The site on this target, a GNAT-family acetyltransferase from Planctomycetota, posed a problem of mixed chemistry. Its strands displayed aliphatic and aromatic side chains interspersed with histidines and threonines, so a binder had to cover greasy surface while accommodating the polar groups within it. All structures and binding effects described here were computed, and however plausible, none was measured.

Target sequence: MTDNHAIHIEIIPHTIPWPPQANELFGRDAIRFIPTIPTTHDQSTNLSTEPPLPHLIGFFENNTLIAGLLYLQFNDHAAIHHLIIPPQHRGKGIAGSLLRRAISFAESHNATYLLTTAGFGCHDHINLYTRLGFQSTSDHAPYIMIKTL

Starting minibinder, 74 residues: RSLIELFKSEEVEKLQKLLREAMEQAEDPEEAIDALRSIYNQFKDKTDDPALLYIFGKLLQDFADEVKEEFKKQ

Here is the predicted structure of the unmutated complex.
Amino acid sequence: MTDNHAIHIEIIPHTIPWPPQANELFGRDAIRFIPTIPTTHDQSTNLSTEPPLPHLIGFFENNTLIAGLLYLQFNDHAAIHHLIIPPQHRGKGIAGSLLRRAISFAESHNATYLLTTAGFGCHDHINLYTRLGFQSTSDHAPYIMIKTL
Amino acid sequence: RSLIELFKSEEVEKLQKLLREAMEQAEDPEEAIDALRSIYNQFKDKTDDPALLYIFGKLLQDFADEVKEEFKKQ
Repeated sequence: MTDNHAIHIEIIPHTIPWPPQANELFGRDAIRFIPTIPTTHDQSTNLSTEPPLPHLIGFFENNTLIAGLLYLQFNDHAAIHHLIIPPQHRGKGIAGSLLRRAISFAESHNATYLLTTAGFGCHDHINLYTRLGFQSTSDHAPYIMIKTL
Repeated sequence: RSLIELFKSEEVEKLQKLLREAMEQAEDPEEAIDALRSIYNQFKDKTDDPALLYIFGKLLQDFADEVKEEFKKQ
């Protein structure tokens, strides 16, 4: 029965409530692009620059969000901020499916470049990004990866 | 100036090198994170380009996450 394994990818803008699993997947600050770095003596933690609010590109299995990425749209480029595949869901092509959807979304929304970072102490996504047409701008991790659209 | 050329610039190379050195030279995670934040603050004020500002913040977060993982293993 195919209904018990219904799979779909959905793009949910910030203006619509995200599934409750998003906080578990991305952490409590998933809705804001703010570097979460503890201050030792200051209680003001707000950044002076507010980034665009993200779209959730989520991978759903039986209507449950199990993996996803955060997509940021700027005027002329977009960014993949957080790509999270929990360990129990790796090895199933989910990352590639999410990235292809993000690329298609960026193309349809007039982005000239798609940006991400990859591979700090880790090499698991660099080959996938390269296969999808991203280029590294450096020889050492973390790589700033850019795809021209 | 293309975005690829911008991210290969001497300024971006210098930022990445400084962040890496700060992470490698620190003796504890609080010292490392303070140094990373200080470097980010020096560079974020040098540009109004949204792509550069995003990348500077993302690199800061990547290095901070790595610091937390490395000291947790020790």

In the starting model, binder helix 4 lay across the strands, with its Y54 hydrogen-bonded to target H81, and its K58 and D62 to target T117. Helix 1 rested against target Y113, L115 and I146, helix 2 met the target loop around P142, and helix 3 touched target I37.

## Candidate 1: P50Y, K58V

With P50Y and K58V on the binder, predicted affinity fell sharply relative to the start. Binder K58 had lain along target H81 and hydrogen-bonded to T117; valine touched L72 and H81 but could offer no such bond. The new tyrosine met target I37 instead of F74. The binder shifted, losing the hydrogen bonds from its Y54 and Q61. Lost polar contacts probably contributed, though either mutation could have been responsible, and neither was kept.

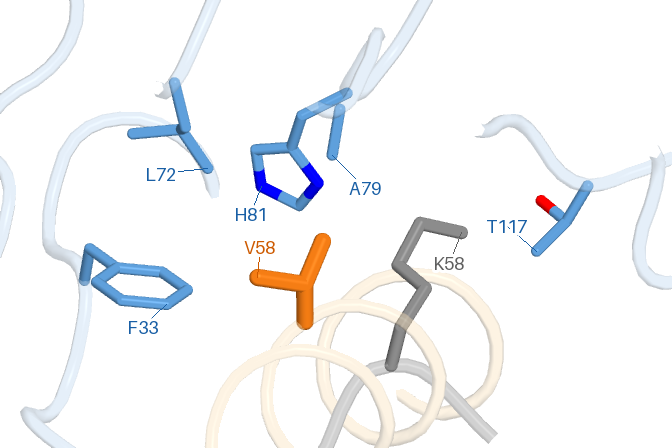
Binder K58V near target L72, H81 and T117, with the old side chain gray, the new one orange and target residues blue. The close-ups each come from a single predicted structure, whose polar contacts are dashed; the text follows the consensus of the predictions, so the two can differ.

## Candidate 2: P50N, K58F, L60W

The P50N, K58F, L60W variant was predicted to bind much less tightly than the start. Phenylalanine spread over target L72, A79, H81, L115 and T117, tryptophan traded target I37 for F33, and asparagine let go of target F74. As the binder moved, its K68 gained a salt bridge to target D29, but the hydrogen bonds to T117 and H81 again disappeared. Broader hydrophobic coverage apparently could not replace them.

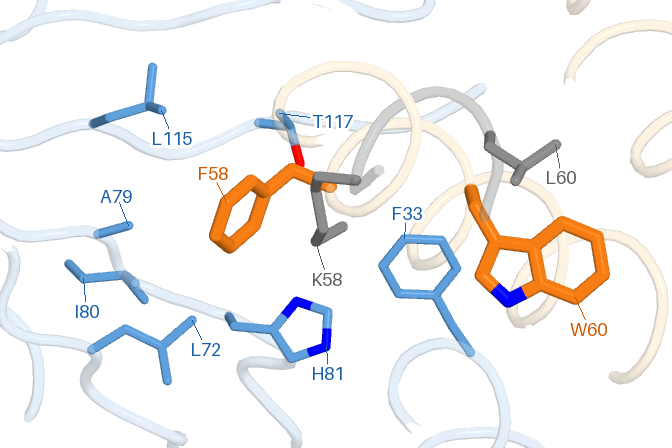
Binder K58F and L60W with target F33, L72, H81, L115 and T117.

## Candidate 3: K8L, I55L, E66Q

Together, K8L, I55L and E66Q hurt predicted binding. Binder L55 added target L115 to the existing contact with I144, but L8 left target T137 and Q66 left target F120. Binder K58, although unchanged, also came away from target T117. These scattered losses may have outweighed the extra packing.

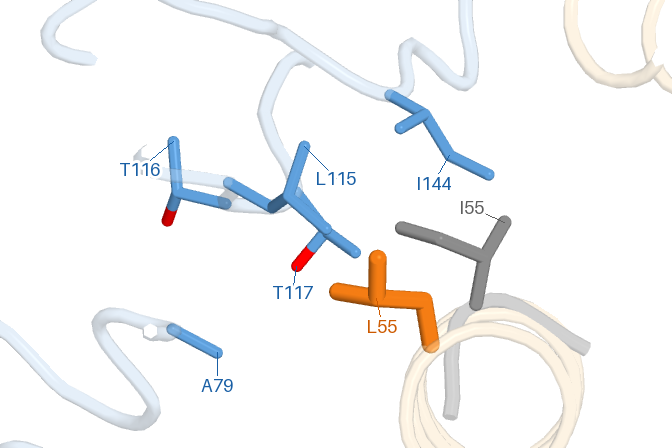
Binder I55L beside target L115, T117 and I144.

## Candidate 4: Q16S, G57K

Next came Q16S with G57K, and modelled binding was diminished. Serine preserved the hydrogen bond to the backbone of target P142, and lysine reached target F33 where glycine had only grazed P35. Binder K58 lost its packing against target T117, but otherwise the contacts offered little explanation.

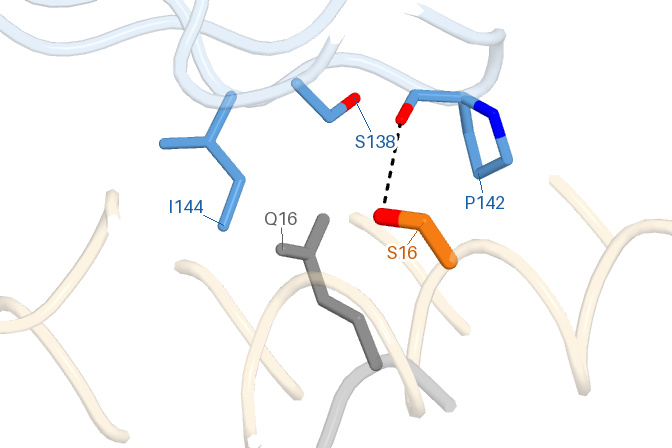
Binder Q16S near target S138, P142 and I144.

## Candidate 5: F7V, Y54W, E66V

With F7V, Y54W and E66V, computed affinity roughly matched that of the start, which remained the best design so far. Tryptophan retained the tyrosine's partners, including the hydrogen bond to target H81, and added L115. Binder V7 exchanged target L115 for T137, while V66 stayed on target F120. The binder shifted, gaining contacts with target F33 and F120 and losing its hydrogen bond to T36, so gains and losses may have cancelled.

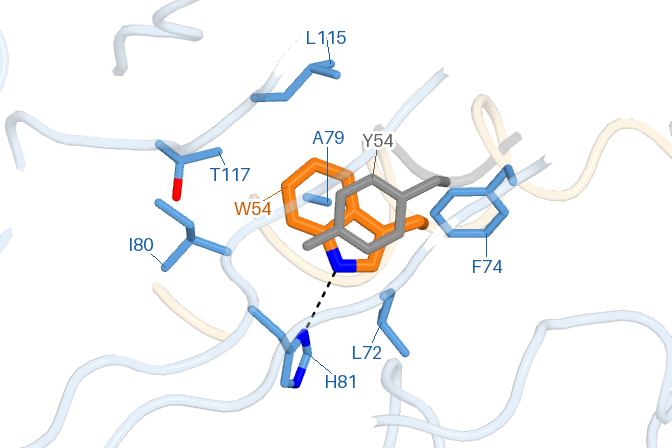
Binder Y54W among target L72, F74, A79, H81 and L115.

## Candidate 6: K58R

The K58R variant was expected to bind less tightly than the start. Arginine kept the charge, the packing against target H81 and the hydrogen bond to T117, and even added a bond to the backbone of target I80. Those contacts did not explain the loss. The binder did move, suggesting that the broad guanidinium group fitted less comfortably than lysine's slender tip.

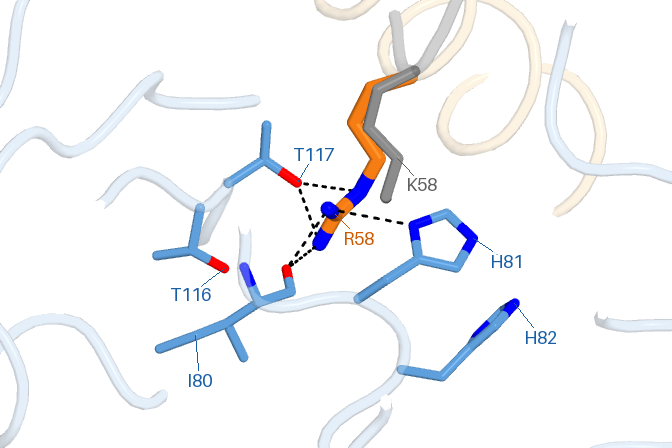
Binder K58R beside target I80, H81 and T117.

## Candidate 7: I4K

The I4K mutation helped predicted binding and was carried forward. Isoleucine had rested on target I146, whereas lysine lay against Y113 and hydrogen-bonded to T148. Lysine probably suited this spot because its methylenes can cover an aromatic ring while its amine reaches a hydroxyl. Elsewhere, binder K58 gained a hydrogen bond to the backbone of target H81, and binder R20 lost its bond to target A141.

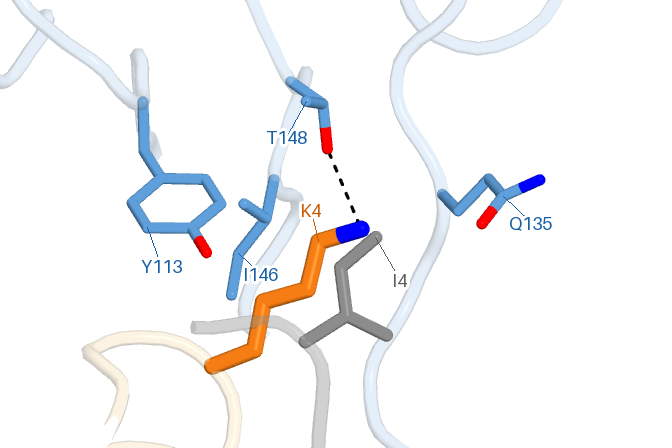
Binder I4K near target Y113, I146 and T148.

## Candidate 8: E13Q, A51I, D62A

Adding E13Q, A51I and D62A diminished modelled binding relative to the I4K design. Binder position 13 had no stable partner before or after. Isoleucine engaged target F74, H77 and L115, where alanine had only brushed H77. Binder A62 touched target P142 but gave up the aspartate's hydrogen bond to T117, and the binder shifted. That bond was a plausible culprit, although this combination could not establish it.

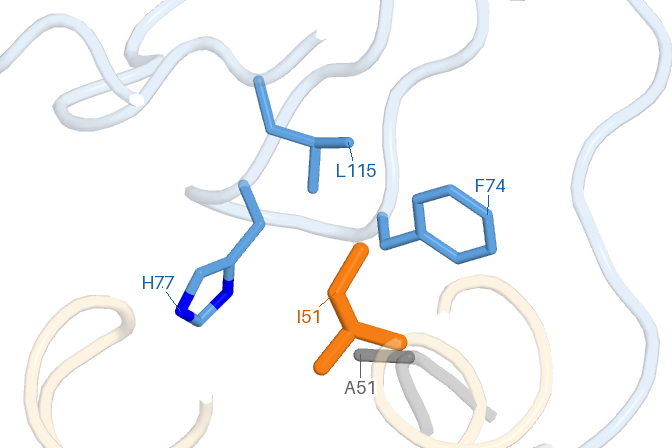
Binder A51I with target F74, H77 and L115.

## Candidate 9: Y54P, E66K

With Y54P and E66K, predicted affinity dropped far below that of the best design so far. The binder could not be placed reliably, leaving no new contacts to interpret. Its Y54 had nestled among target L72, F74, A79 and H81, and its E66 had bonded to the backbone of target F120. Proline would remove the ring and probably distort helix 4, while lysine reversed a charge.

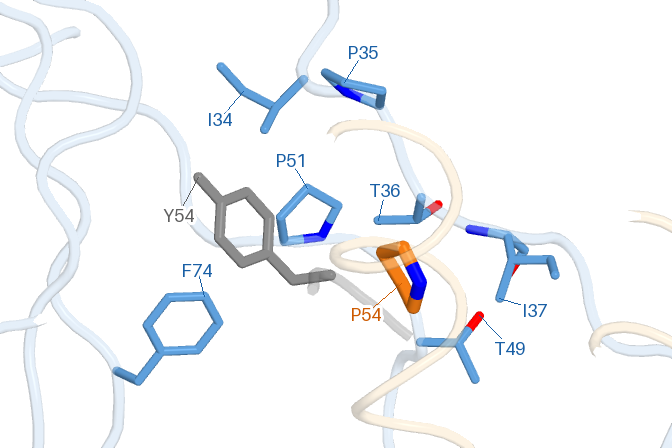
Binder Y54P, overlaid on the earlier design's pose, near target I34, P35, I37 and F74.

## Candidate 10: L3Y, L19V, F43H

The L3Y, L19V, F43H variant was predicted to bind far less tightly than the I4K design, and it too yielded no trustworthy arrangement. Binder L3 had touched target H77 and Y113, and binder L19 had touched target P142. Binder F43 had no regular target partner, so histidine there might have disturbed the binder's own fold, but the causes could not be separated.

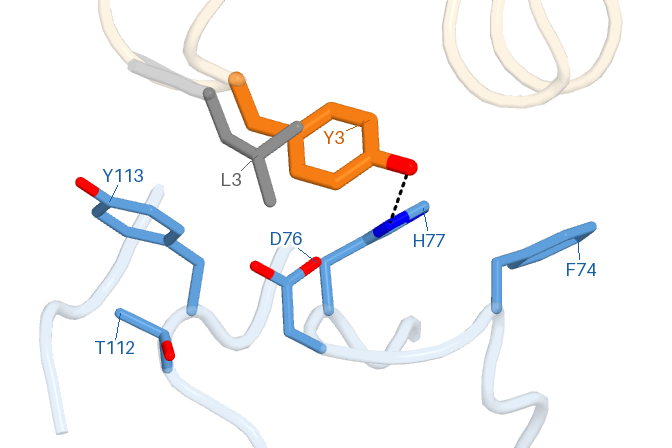
Binder L3Y near target F74, H77 and Y113.

## Candidate 11: D45A, Y54W

The pair D45A and Y54W badly hurt computed binding and was dropped. Binder position 45, in a loop, made no lasting contact in either form. Tryptophan extended the packing to target I34, L115 and T116, but the binder shifted and the hydrogen bond to H81 vanished. The same mutation had kept that bond in candidate 5, suggesting that its tolerance depended on the surrounding residues and on still satisfying the histidine. A cost from D45A remained possible.

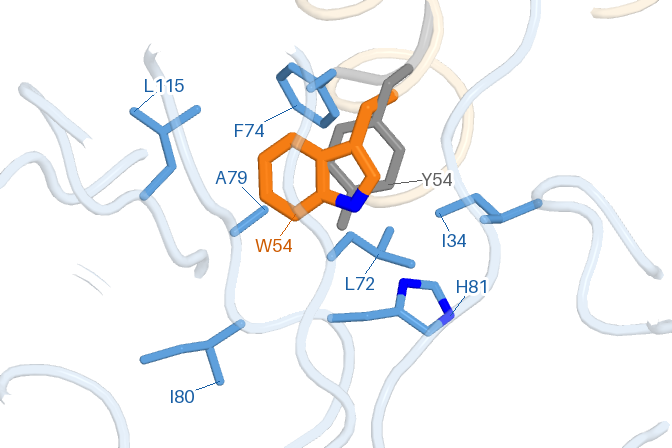
Binder Y54W amid target I34, L72, F74, H81 and L115.

## Candidate 12: E10P, A51I

When E10P and A51I were examined, predicted binding was enhanced, and both joined I4K in the best design so far. Isoleucine again reached target F74, H77 and L115, a patch that alanine had scarcely touched, and binder E66 gained a hydrogen bond to the backbone of target G121. Filling the patch seemed the likeliest benefit, although binder P10, without a stable target contact, might have helped by shaping the start of helix 2.

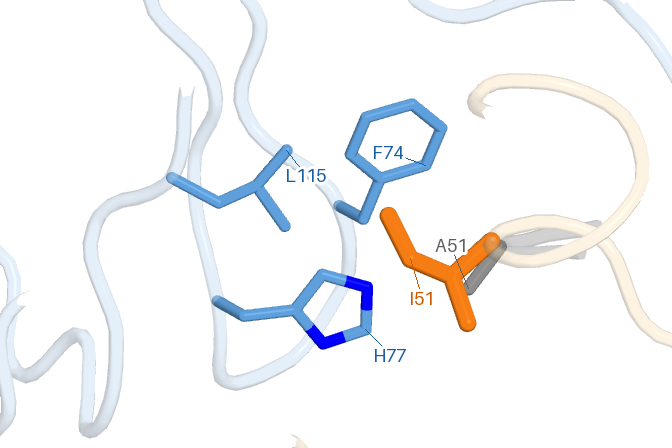
Binder A51I beside target F74, H77 and L115.

## Candidate 13: L53I

With L53I on the binder, predicted affinity decreased relative to the best design so far. Leucine had sat against target I37, whereas isoleucine only skimmed P35, T36 and P38. Since these side chains are isomers, shape was the likely issue: branching nearer the backbone seemed to spoil the fit against this target loop.

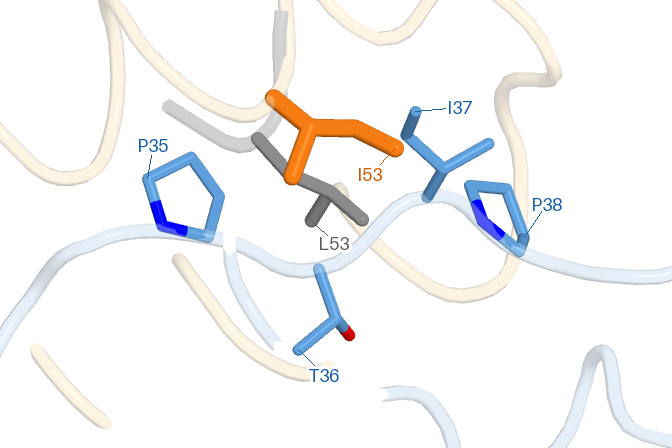
Binder L53I alongside target P35, T36, I37 and P38.

## Candidate 14: D48S, E66I

The D48S, E66I variant was expected to bind much less tightly than the best design so far. Binder position 48 had no consistent partner either way. Isoleucine stayed on target F120 but lost the glutamate's bond to the G121 backbone. Farther off, binder I51 lost target F74 and L115, and binder F7 also left L115. Because valine at position 66 had been tolerated in candidate 5, this wider loosening may have mattered more than hydrophobicity itself.

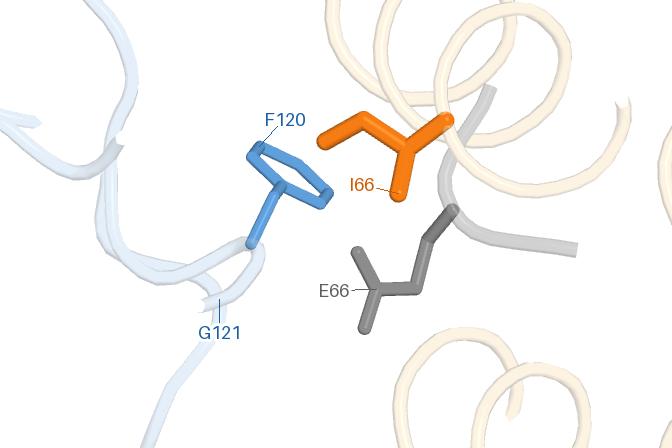
Binder E66I near target F120 and G121.

## Candidate 15: S2N, F7L, Y40K

The combination of S2N, F7L and Y40K helped modelled binding, and all were kept. Asparagine hydrogen-bonded to target Y113, which serine had hardly reached, and lysine met target P38 where tyrosine had lacked a stable partner. Leucine touched target T137, surrendering the phenylalanine's contacts with L115, I144 and I146. Binder R20 regained its bond to target A141, while binder K58 lost its bond to the H81 backbone. Gains around the rim may have outweighed the losses, but no single mutation could be credited.

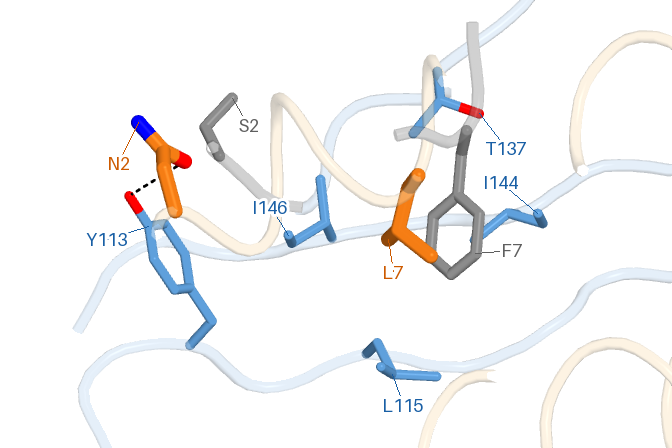
Binder F7L and S2N with target Y113, L115, T137, I144 and I146.

## Candidate 16: D62A

Here D62A was examined alone; it greatly diminished predicted binding and was not kept. Aspartate had hydrogen-bonded to target T117 and lain against G119, whereas alanine merely grazed G119 and F120. Binder K58 also lost its bond to T117, turning to the backbone of target H81, and binder K40 left target P38. The aspartate thus appeared to support a polar network, perhaps by positioning the lysine one helical turn away.

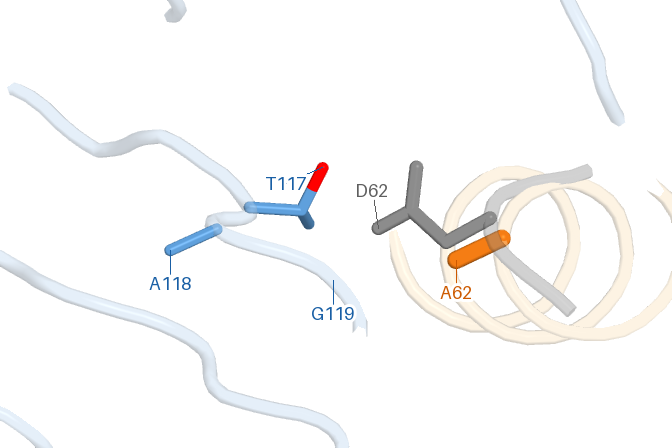
Binder D62A beside target T117, A118 and G119.

## The resulting design

The best design overall was candidate 15, carrying S2N, I4K, F7L, E10P, Y40K and A51I. It was predicted to bind far better than the start, with a confidently modelled interface.

Final sequence: RNLKELLKSPEVEKLQKLLREAMEQAEDPEEAIDALRSIKNQFKDKTDDPILLYIFGKLLQDFADEVKEEFKKQ

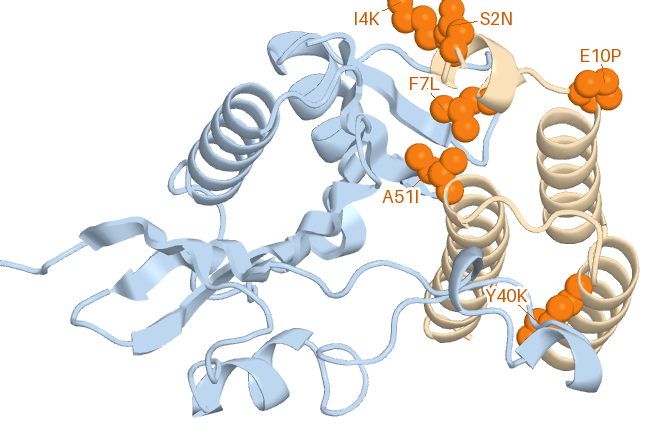
The whole final complex, with the target pale blue, the binder pale orange and side chains that differ from the start as orange spheres.

The predictions favored a binder whose helix 4 combined packing with well-placed hydrogen bonds. That meant an aromatic residue at position 54 able to bond to target H81, most dependably tyrosine, with lysine at 58 and aspartate at 62 engaging target T117. Around these, they favored leucine at binder position 53 against target I37 and, less directly, isoleucine at 51 against target F74, H77 and L115. Near the binder's N terminus, lysine at 4 suited target Y113 and T148, and asparagine at 2 belonged to a favorable combination.

The clearest things to avoid, each predicted to weaken binding on its own, were alanine at binder position 62, arginine at 58 and isoleucine at 53. Hydrophobic residues at 58 and proline at 54 were also disfavored, though seen only in combinations, and no variant replacing binder E66 improved on its parent. Extra hydrophobic contact generally looked worthwhile only when the hydrogen bonds to target H81 and T117 survived.